# Mutations in an antibody Fv against a Paenibacillus XRE-family regulator

The target is a Paenibacillus transcriptional regulator with an XRE-family helix-turn-helix domain.

Target sequence: MNLNLKEVGKRIRLVRKSRYRTAKAFSEFLGLSERHIHNIESGKNLPSFEILAQITNEFHVTIDFILFGQKRGLVYEENWDALLNTFNSLSPDGRQTLFHIAKELLRLENKITGGNSE

Starting Fv (numbered sequentially along each chain; H: and L: mark heavy and light, and target residues have no prefix): VH: EVQLVESGGGLVQPGRSLRLSCTASGFTFSDYYFSWVRQAPGKGLEWVAEIYNKEANYHTEYAESVKGRFTISRDDSKSIVYLQMNSLRTEDTALYYCTRVAKETVPEKNLFAYFMDVWGKGTTVTVSS VL: DIQMTQSPSSVSASVGDRVTITCRASQSVKENLNWYQQKPGKAPKLLIYAADVLHSGVPSRFSGSGSGTDFTLTISSLQPEDFASYFCQQTSGAAMTFGGGTKVEME

Backbone model:
């Protein structure tokens, strides 16, 4: 399986910009040099496993997404129990409505990240 | 109604200090970043400082012209942004705007765009001997 | 900081004219470029973000173009309410620097 470093860098930049407007701000968060962040985001360097672990944990994305653009992952969500409890407390009609909302959100998210997904 | 209201401007002597406040209403304050932008009389816009939200650890940035003298801060419980201005100089004389910094995805460009979509009316700071 | 050079500093134009304003960055800002309009005595108003995306409620006679270092704001047919100052702003750098502004005034 070939790793596309430019696409990895683009996904990291997108994830970074969702919270940190600049590479400088992101470098301070990660404890790296600004130059190192630029190299990662441009695809010149692959981040270490430690850096990947920080990114995936902090931004609640998977390594599969960062490396390969896969939207699905086995990432623990802190709100999972609350979401499940809410779903189980809804009527059948409420569950169906929530399911449709979730599918539409996923469709929109894929559209927003479509250049980096799949 | 989405609104930013600045206060705390005035006439001060060089070397003195002043604190500006920006009171936000009509939106979820904690979702946004904020900046201060100033405009000297008859001049253009000059960006001064930016503060991120709690999720981004309240990261701050400053223009070189004010770094070390000005401090941006925010109080999420009161929905107020502050600009502490120390060691004021005559070239700091300006109308000071508080701005809300919003972000929007632009997926065809692989970009989160950042922009100032809400501005206050500004508060005037005059530094003169 | 990234320097933004805006030209012209002023332009005299008539209603119906096509007005073009340019903005040049000292280094690439990619597409991280915004345009603002400011009328006398008023706060600036966002027109365009991401180089060419119109902000909600902005008339379609405004358009933006460019990428990297060279950017253009175009008003296709000037209206009376468009006599104002226009500023570009880059958001790529730590400092979100503005251009010097362009005053569009009635001929």
């Amino acid at each position: 399986m070939n790793l596309n470093l430019k696409e990895v860098g683009k996904r990291i930049r997108l994830v970074r910009k969702s919270r940190y407007r600049t590479a400088k701000a992101f470098s301070e968060f990660l404890g790296l040099s600004e130059r190192h962040i630029h190299n990662i985001e441009s695809g010149k360097n692959l981040p270490s496993f430690e850096i990947l672990a920080q990114i995936t944990n902090e931004f609640h994305v998977t390594i599969d997404f960062i490396l390969f653009g896969q939207k699905r992952g086995l990432v623990y969500e802190e709100n999972w129990d609350a979401l499940l409890n809410t779903f189980n407390s809804l009527s059948p009609d409420g569950r169906q409505t929530l399911f449709h909302i979730a599918k539409e959100l996923l469709r929109l998210e894929n559209k927003i990240t479509g250049g980096n997904s799949e | 109604e989405v609104q930013l209201v600045e206060s705390g401007g005035g006439l001060v002597q060089p070397g003195r200090s002043l604190r500006l406040s920006c009171t936000a209403s009509g939106f979820t304050f904690s979702d946004y970043y904020f900046s201060w932008v100033r405009q000297a009389p008859g001049k253009g816009l000059e960006w001064v400082a930016e503060i991120y939200n709690k999720e981004a650890n309240y990261h701050t940035e400053y223009a070189e012209s004010v770094k070390g003298r000005f401090t941006i801060s925010r109080d999420d419980s009161k929905s107020i942004v502050y600009l502490q201005m120390n060691s004021l100089r005559t070239e700091d004389t300006a109308l000071y705007y508080c701005t809300r910094v919003a972000k929007e995805t632009v997926p065809e460009k692989n970009l989160f765009a950042y922009f100032m979509d809400v501005w206050g009316k500004g508060t005037t700071v005059t530094v003169s001997s | 900081d990234i320097q933004m050079t805006q030209s012209p500093s002023s332009v005299s134009a008539s209603v119906g004219d096509r007005v073009t304003i340019t903005c040049r960055a000292s280094q690439s800002v990619k597409e991280n470029l915004n345009w603002y309009q400011q009328k006398p005595g008023k706060a600036p108003k966002l027109l365009i973000y991401a180089a060419d995306v119109l902000h909600s409620g902005v008339p379609s006679r405004f358009s933006g173009s460019g990428s990297g270092t060279d950017f253009t704001l175009t008003i296709s047919s000037l209206q009376p309410e468009d006599f104002a100052s226009y500023f570009c702003q880059q958001t790529s750098g730590a400092a979100m620097t503005f251009g010097g502004g362009t005053k569009v005034e009635m001929e």

Every structure and every effect on binding described here comes from computation rather than experiment.

## Trial 1. H:N110G

With H:N110G in CDR-H3, predicted association with the target is on par with that of the parent, here the starting Fv. The asparagine only grazes K10 and L14, and glycine still grazes L14, so the side chain appears to contribute little. The parent is retained.

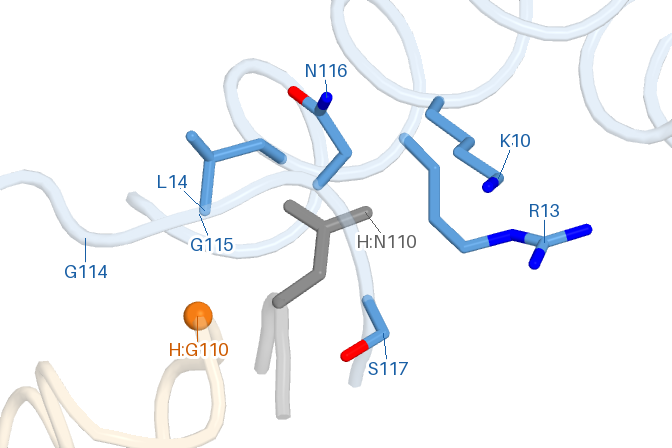
H:N110G near target K10, R13 and L14, with the old side chain gray, the new one orange and target residues blue. Dashes in these pictures mark polar contacts in a single prediction; a bond that most other predictions lack is treated as absent in the text.

## Trial 2. L:S92E

Once L:S92E is in CDR-L3, predicted affinity is much higher. Serine makes only glancing contact with R21 and T22, whereas the longer, negatively charged glutamate forms a salt bridge with R13.

The pose also shifts. H:Y33 gains a hydrogen bond to the R21 backbone, H:Y52 bonds to the backbone and side chain of T22, and H:E61 is no longer close to the like-charged E28. The gain probably reflects both the salt bridge and this reseating. The variant becomes the parent.

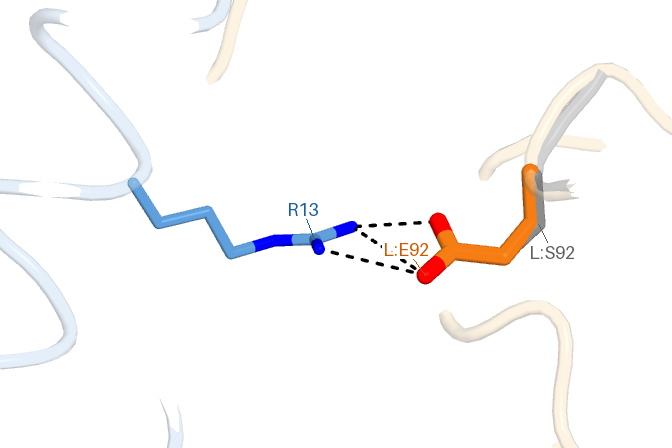
L:S92E and target R13, with the old binder superposed on the new pose.

## Trial 3. H:E55Y

H:E55Y, in CDR-H2, is predicted to leave the stability of the complex about the same. Glutamate lies against R19 and forms a salt bridge with it. Tyrosine gives up the charge pair but rests against both R19 and E78. Either the added contact compensates or the bridge is worth little. The mutation is not kept.

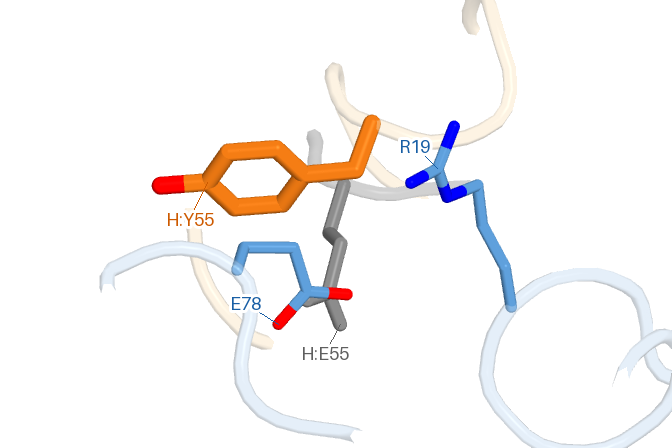
H:E55Y with target R19 and E78.

## Trial 4. H:T105H

For the binder carrying H:T105H in CDR-H3, modelled association is comparable to the parent's. Threonine has no persistent contact with the target, and the larger histidine merely brushes L14, apparently too lightly to matter. The parent stands.

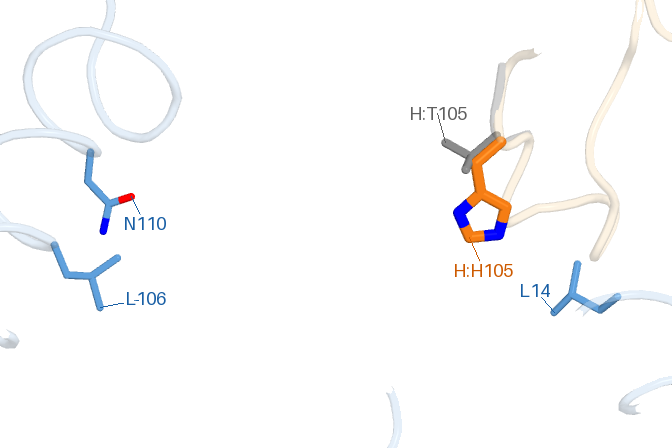
H:T105H with target L14, L106 and N110.

## Trial 5. H:Y33T

With H:Y33T in CDR-H1, affinity is expected to be lower. Tyrosine hydrogen-bonds to the backbone of R19 and R21, while threonine, presumably too short, makes no lasting contact. H:Y52 also loses its bond to the T22 backbone, and H:E61 again lies near E28. H:Y33 stays.

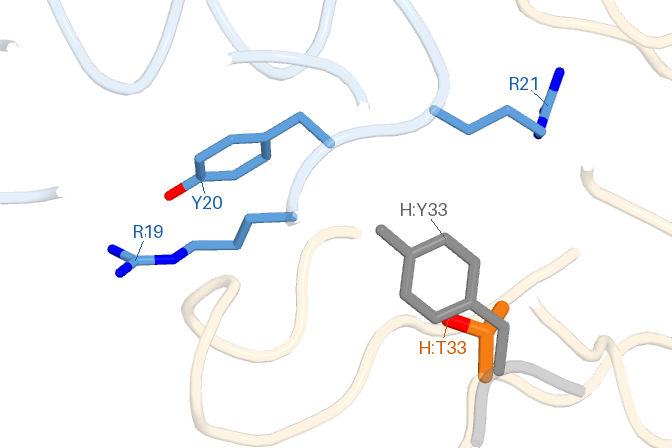
H:Y33T with target R19, Y20 and R21.

## Trial 6. H:E55R

The CDR-H2 mutation H:E55R leaves the computed stability of the complex essentially unchanged. Arginine replaces the salt bridge to R19 with a like-charge pairing, yet it lies against R19 and E78, as tyrosine does. Tolerance of a charge reversal suggests that the original bridge adds little net stability. The parent is retained.

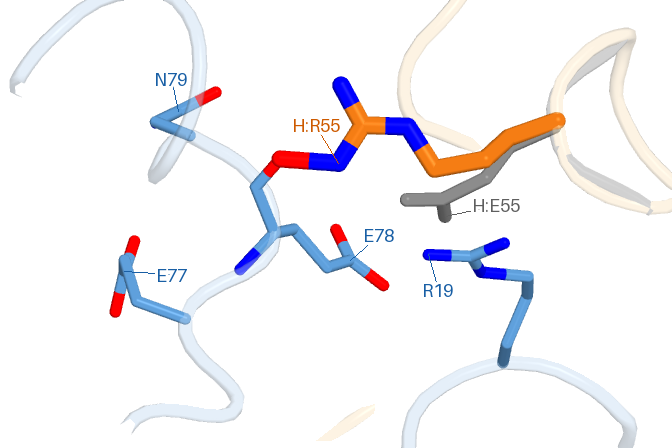
H:E55R with target R19, E77, E78 and N79, the old binder superposed on the new pose.

## Trial 7. L:K30Y

The binder carrying L:K30Y in CDR-L1 is predicted to associate about as well as the parent. Lysine rests against R13 despite their shared positive charge. Tyrosine removes that repulsion but, in a shifted pose, scarcely reaches R13. The electrostatic relief and the lost packing may cancel. The mutation is set aside.

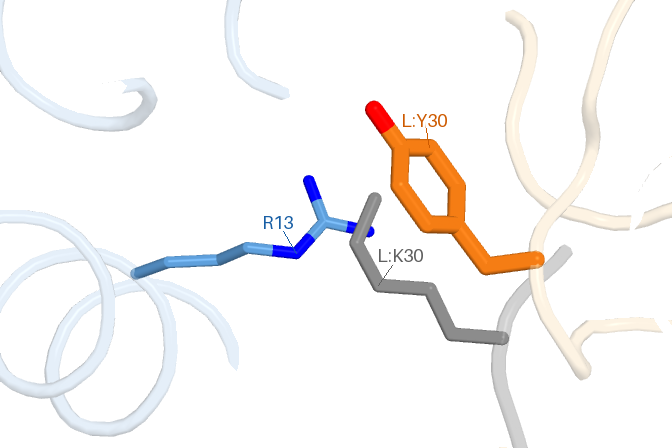
L:K30Y beside target R13.

## Trial 8. H:E50Y

Once H:E50Y is in CDR-H2, predicted affinity is much lower. The glutamate's salt bridge to R21 gives way to a marginal contact from the bulky, neutral tyrosine, and the pose shifts. H:Y33 loses its bond to the R21 backbone, and H:Y52 its bonds to T22.

New contacts form: H:Y52 bonds to the R21 backbone, and framework H:E61 pairs with R21 and bonds to T22. They evidently fall short, which suggests that the acid serving R21 is better placed at H:50. H:E50 stays.

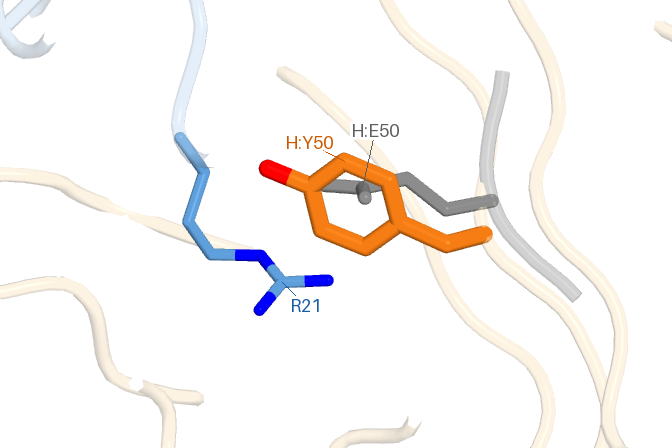
H:E50Y beside target R21.

## Trial 9. H:Y114L

H:Y114L, in CDR-H3, is predicted to destabilize the complex greatly. Tyrosine lies against K17 and R21 and hydrogen-bonds to the K17 backbone. The variant cannot be placed reliably on the target, so its contacts are unknown. Leucine lacks both the hydroxyl and the aromatic face that suits long cationic side chains, a plausible cause of the loss. The parent stands.

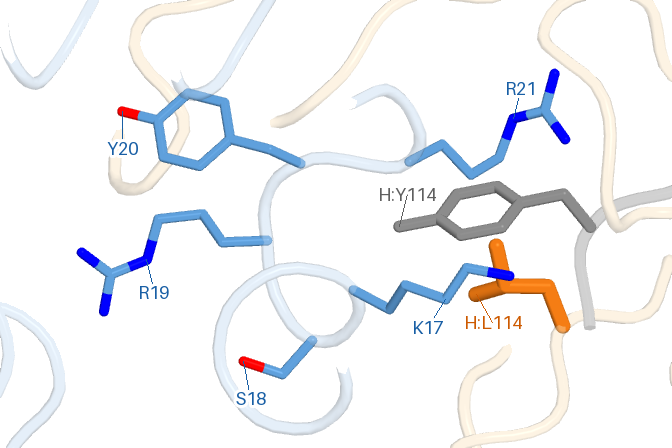
H:Y114L with target residues K17 through R21.

## Trial 10. L:E92R

For the binder carrying L:E92R in CDR-L3, modelled association is strongly disfavored relative to the parent. The acid that pairs with R13 is gone, and no dependable binding geometry emerges. Arginine would bring positive charge toward R13, so repulsion may compound the loss of the bridge. L:E92 stays.

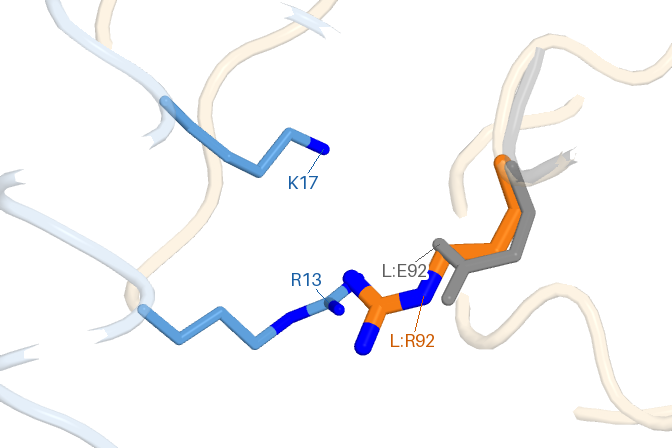
L:E92R with target R13 and K17, the variant superposed on the parent's pose.

## Trial 11. H:E55D

With H:E55D in CDR-H2, affinity is expected to be about the same. The shorter acid still lies against R19 but no longer forms the salt bridge, and H:Y52 loses its bond to the T22 backbone. Every residue tried at H:55 keeps contact with R19, and the bridge appears dispensable even without a compensating contact to E78. The parent is retained.

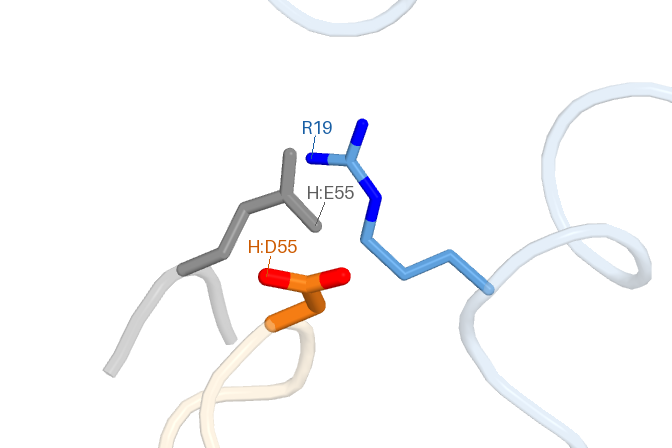
H:E55D beside target R19.

## Trial 12. H:Y114D

In CDR-H3, H:Y114D greatly destabilizes the modelled complex. Aspartate forms a salt bridge with K17 and still contacts R21, but gives up the tyrosine's packing and backbone bond at K17. H:K103 moves its hydrogen bond from the S18 backbone to that of K17 and settles against R19. The bonds from H:Y33 to the R21 backbone and from H:N57 to Y20 are lost. A complementary charge apparently cannot replace the fit of the tyrosine, which is kept.

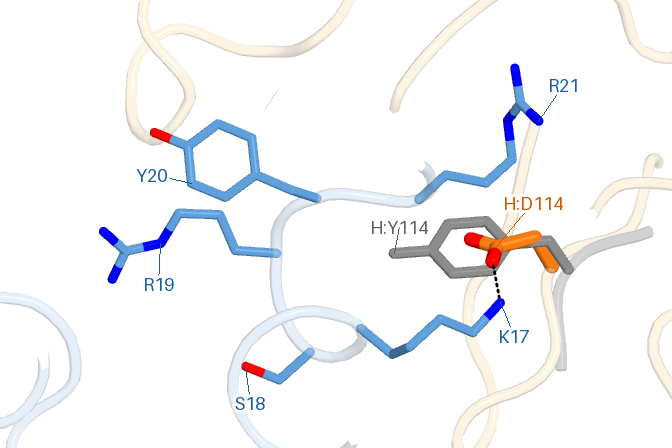
H:Y114D with target residues K17 through R21.

## Trial 13. H:Y114P

With H:Y114P at the same CDR-H3 position, predicted association is far less favorable than the parent's. The variant's placement is too uncertain for its contacts to be read. Proline offers neither ring face nor hydroxyl of the kind tyrosine presents to K17 and R21, and its constrained backbone may also distort the loop. The parent stands.

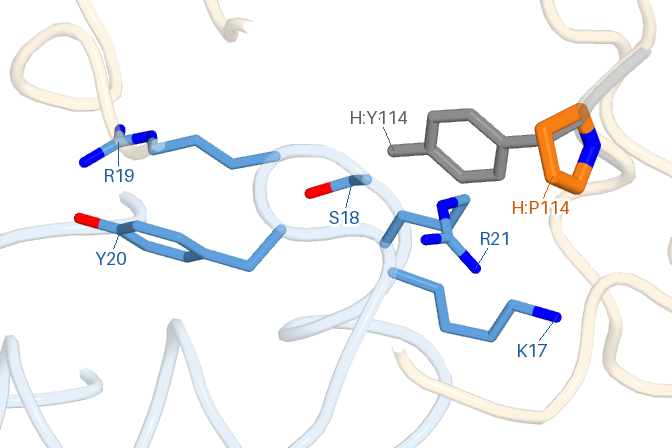
H:Y114P with target residues K17 through R21, the variant superposed on the parent's pose.

## Trial 14. H:H59L

Once H:H59L is in CDR-H2, computed affinity is much lower. Histidine rests on A25 and hydrogen-bonds to E28. Leucine keeps the A25 contact and reaches Y20, but its side chain cannot form a hydrogen bond. The bonds from H:Y33 to the R21 backbone and from H:Y52 to T22 also disappear, so the added nonpolar contact seems a poor exchange for this polar network. H:H59 stays.

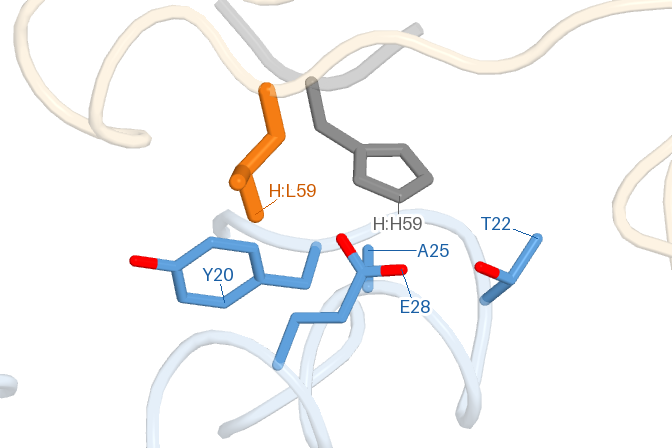
H:H59L with target Y20, T22, A25 and E28.

## Trial 15. L:N32D

L:N32D, in CDR-L1, is predicted to stabilize the complex. Asparagine hydrogen-bonds to K17, whereas aspartate forms salt bridges with both K17 and R13. Because the two side chains are nearly identical in shape, the added negative charge is the likely source of the gain. The mutation is carried forward.

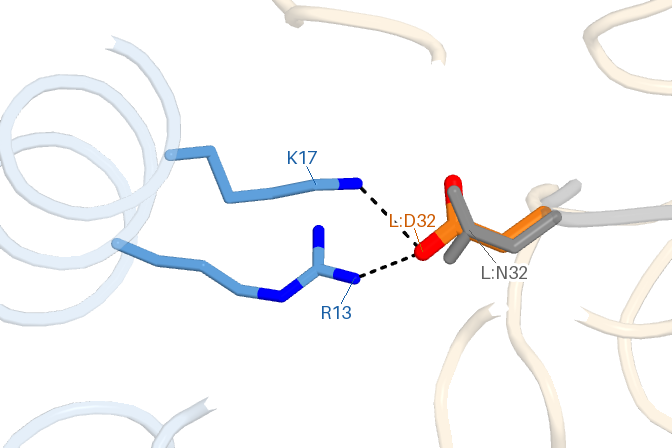
L:N32D with target R13 and K17.

## The final design and what the target favors

The best design of the series carries L:S92E and L:N32D. It is predicted to bind far better than the starting Fv, and its interface is modelled with confidence.

Final Fv: VH: EVQLVESGGGLVQPGRSLRLSCTASGFTFSDYYFSWVRQAPGKGLEWVAEIYNKEANYHTEYAESVKGRFTISRDDSKSIVYLQMNSLRTEDTALYYCTRVAKETVPEKNLFAYFMDVWGKGTTVTVSS VL: DIQMTQSPSSVSASVGDRVTITCRASQSVKEDLNWYQQKPGKAPKLLIYAADVLHSGVPSRFSGSGSGTDFTLTISSLQPEDFASYFCQQTEGAAMTFGGGTKVEME

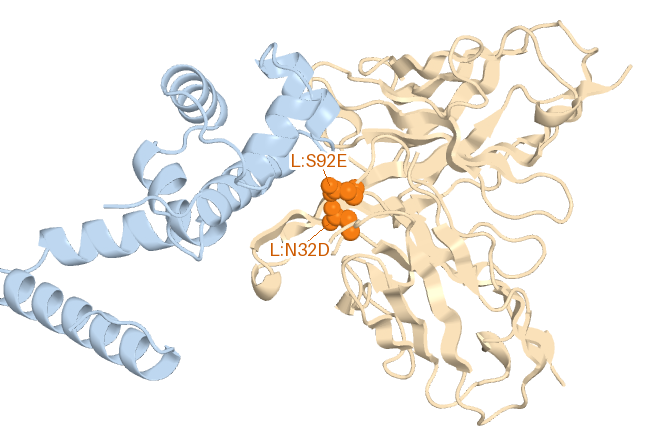
The final complex, with the target pale blue, the binder pale orange and the side chains of L:D32 and L:E92 as orange spheres.

The predictions favor well-placed acids against the target's basic surface: L:E92 and L:D32 for the helical pair R13 and K17, and H:E50 for R21 in the adjoining loop. They also favor side chains that combine reach or packing with hydrogen bonding: tyrosine at H:114 against K17 and R21, tyrosine at H:33 for the backbone of R19 and R21, and histidine at H:59 for A25 and E28. Positions H:55, H:105, H:110 and L:30 tolerate the substitutions tried, with no clear predicted gain.

The predictions disfavor a positive charge at L:92, a bulky neutral residue at H:50, a short side chain at H:33, a purely nonpolar one at H:59, and every replacement tried for H:Y114, even an acid that forms a salt bridge. Negative charge appears most useful where it reaches R13 or K17 while preserving the surrounding packing and hydrogen bonds.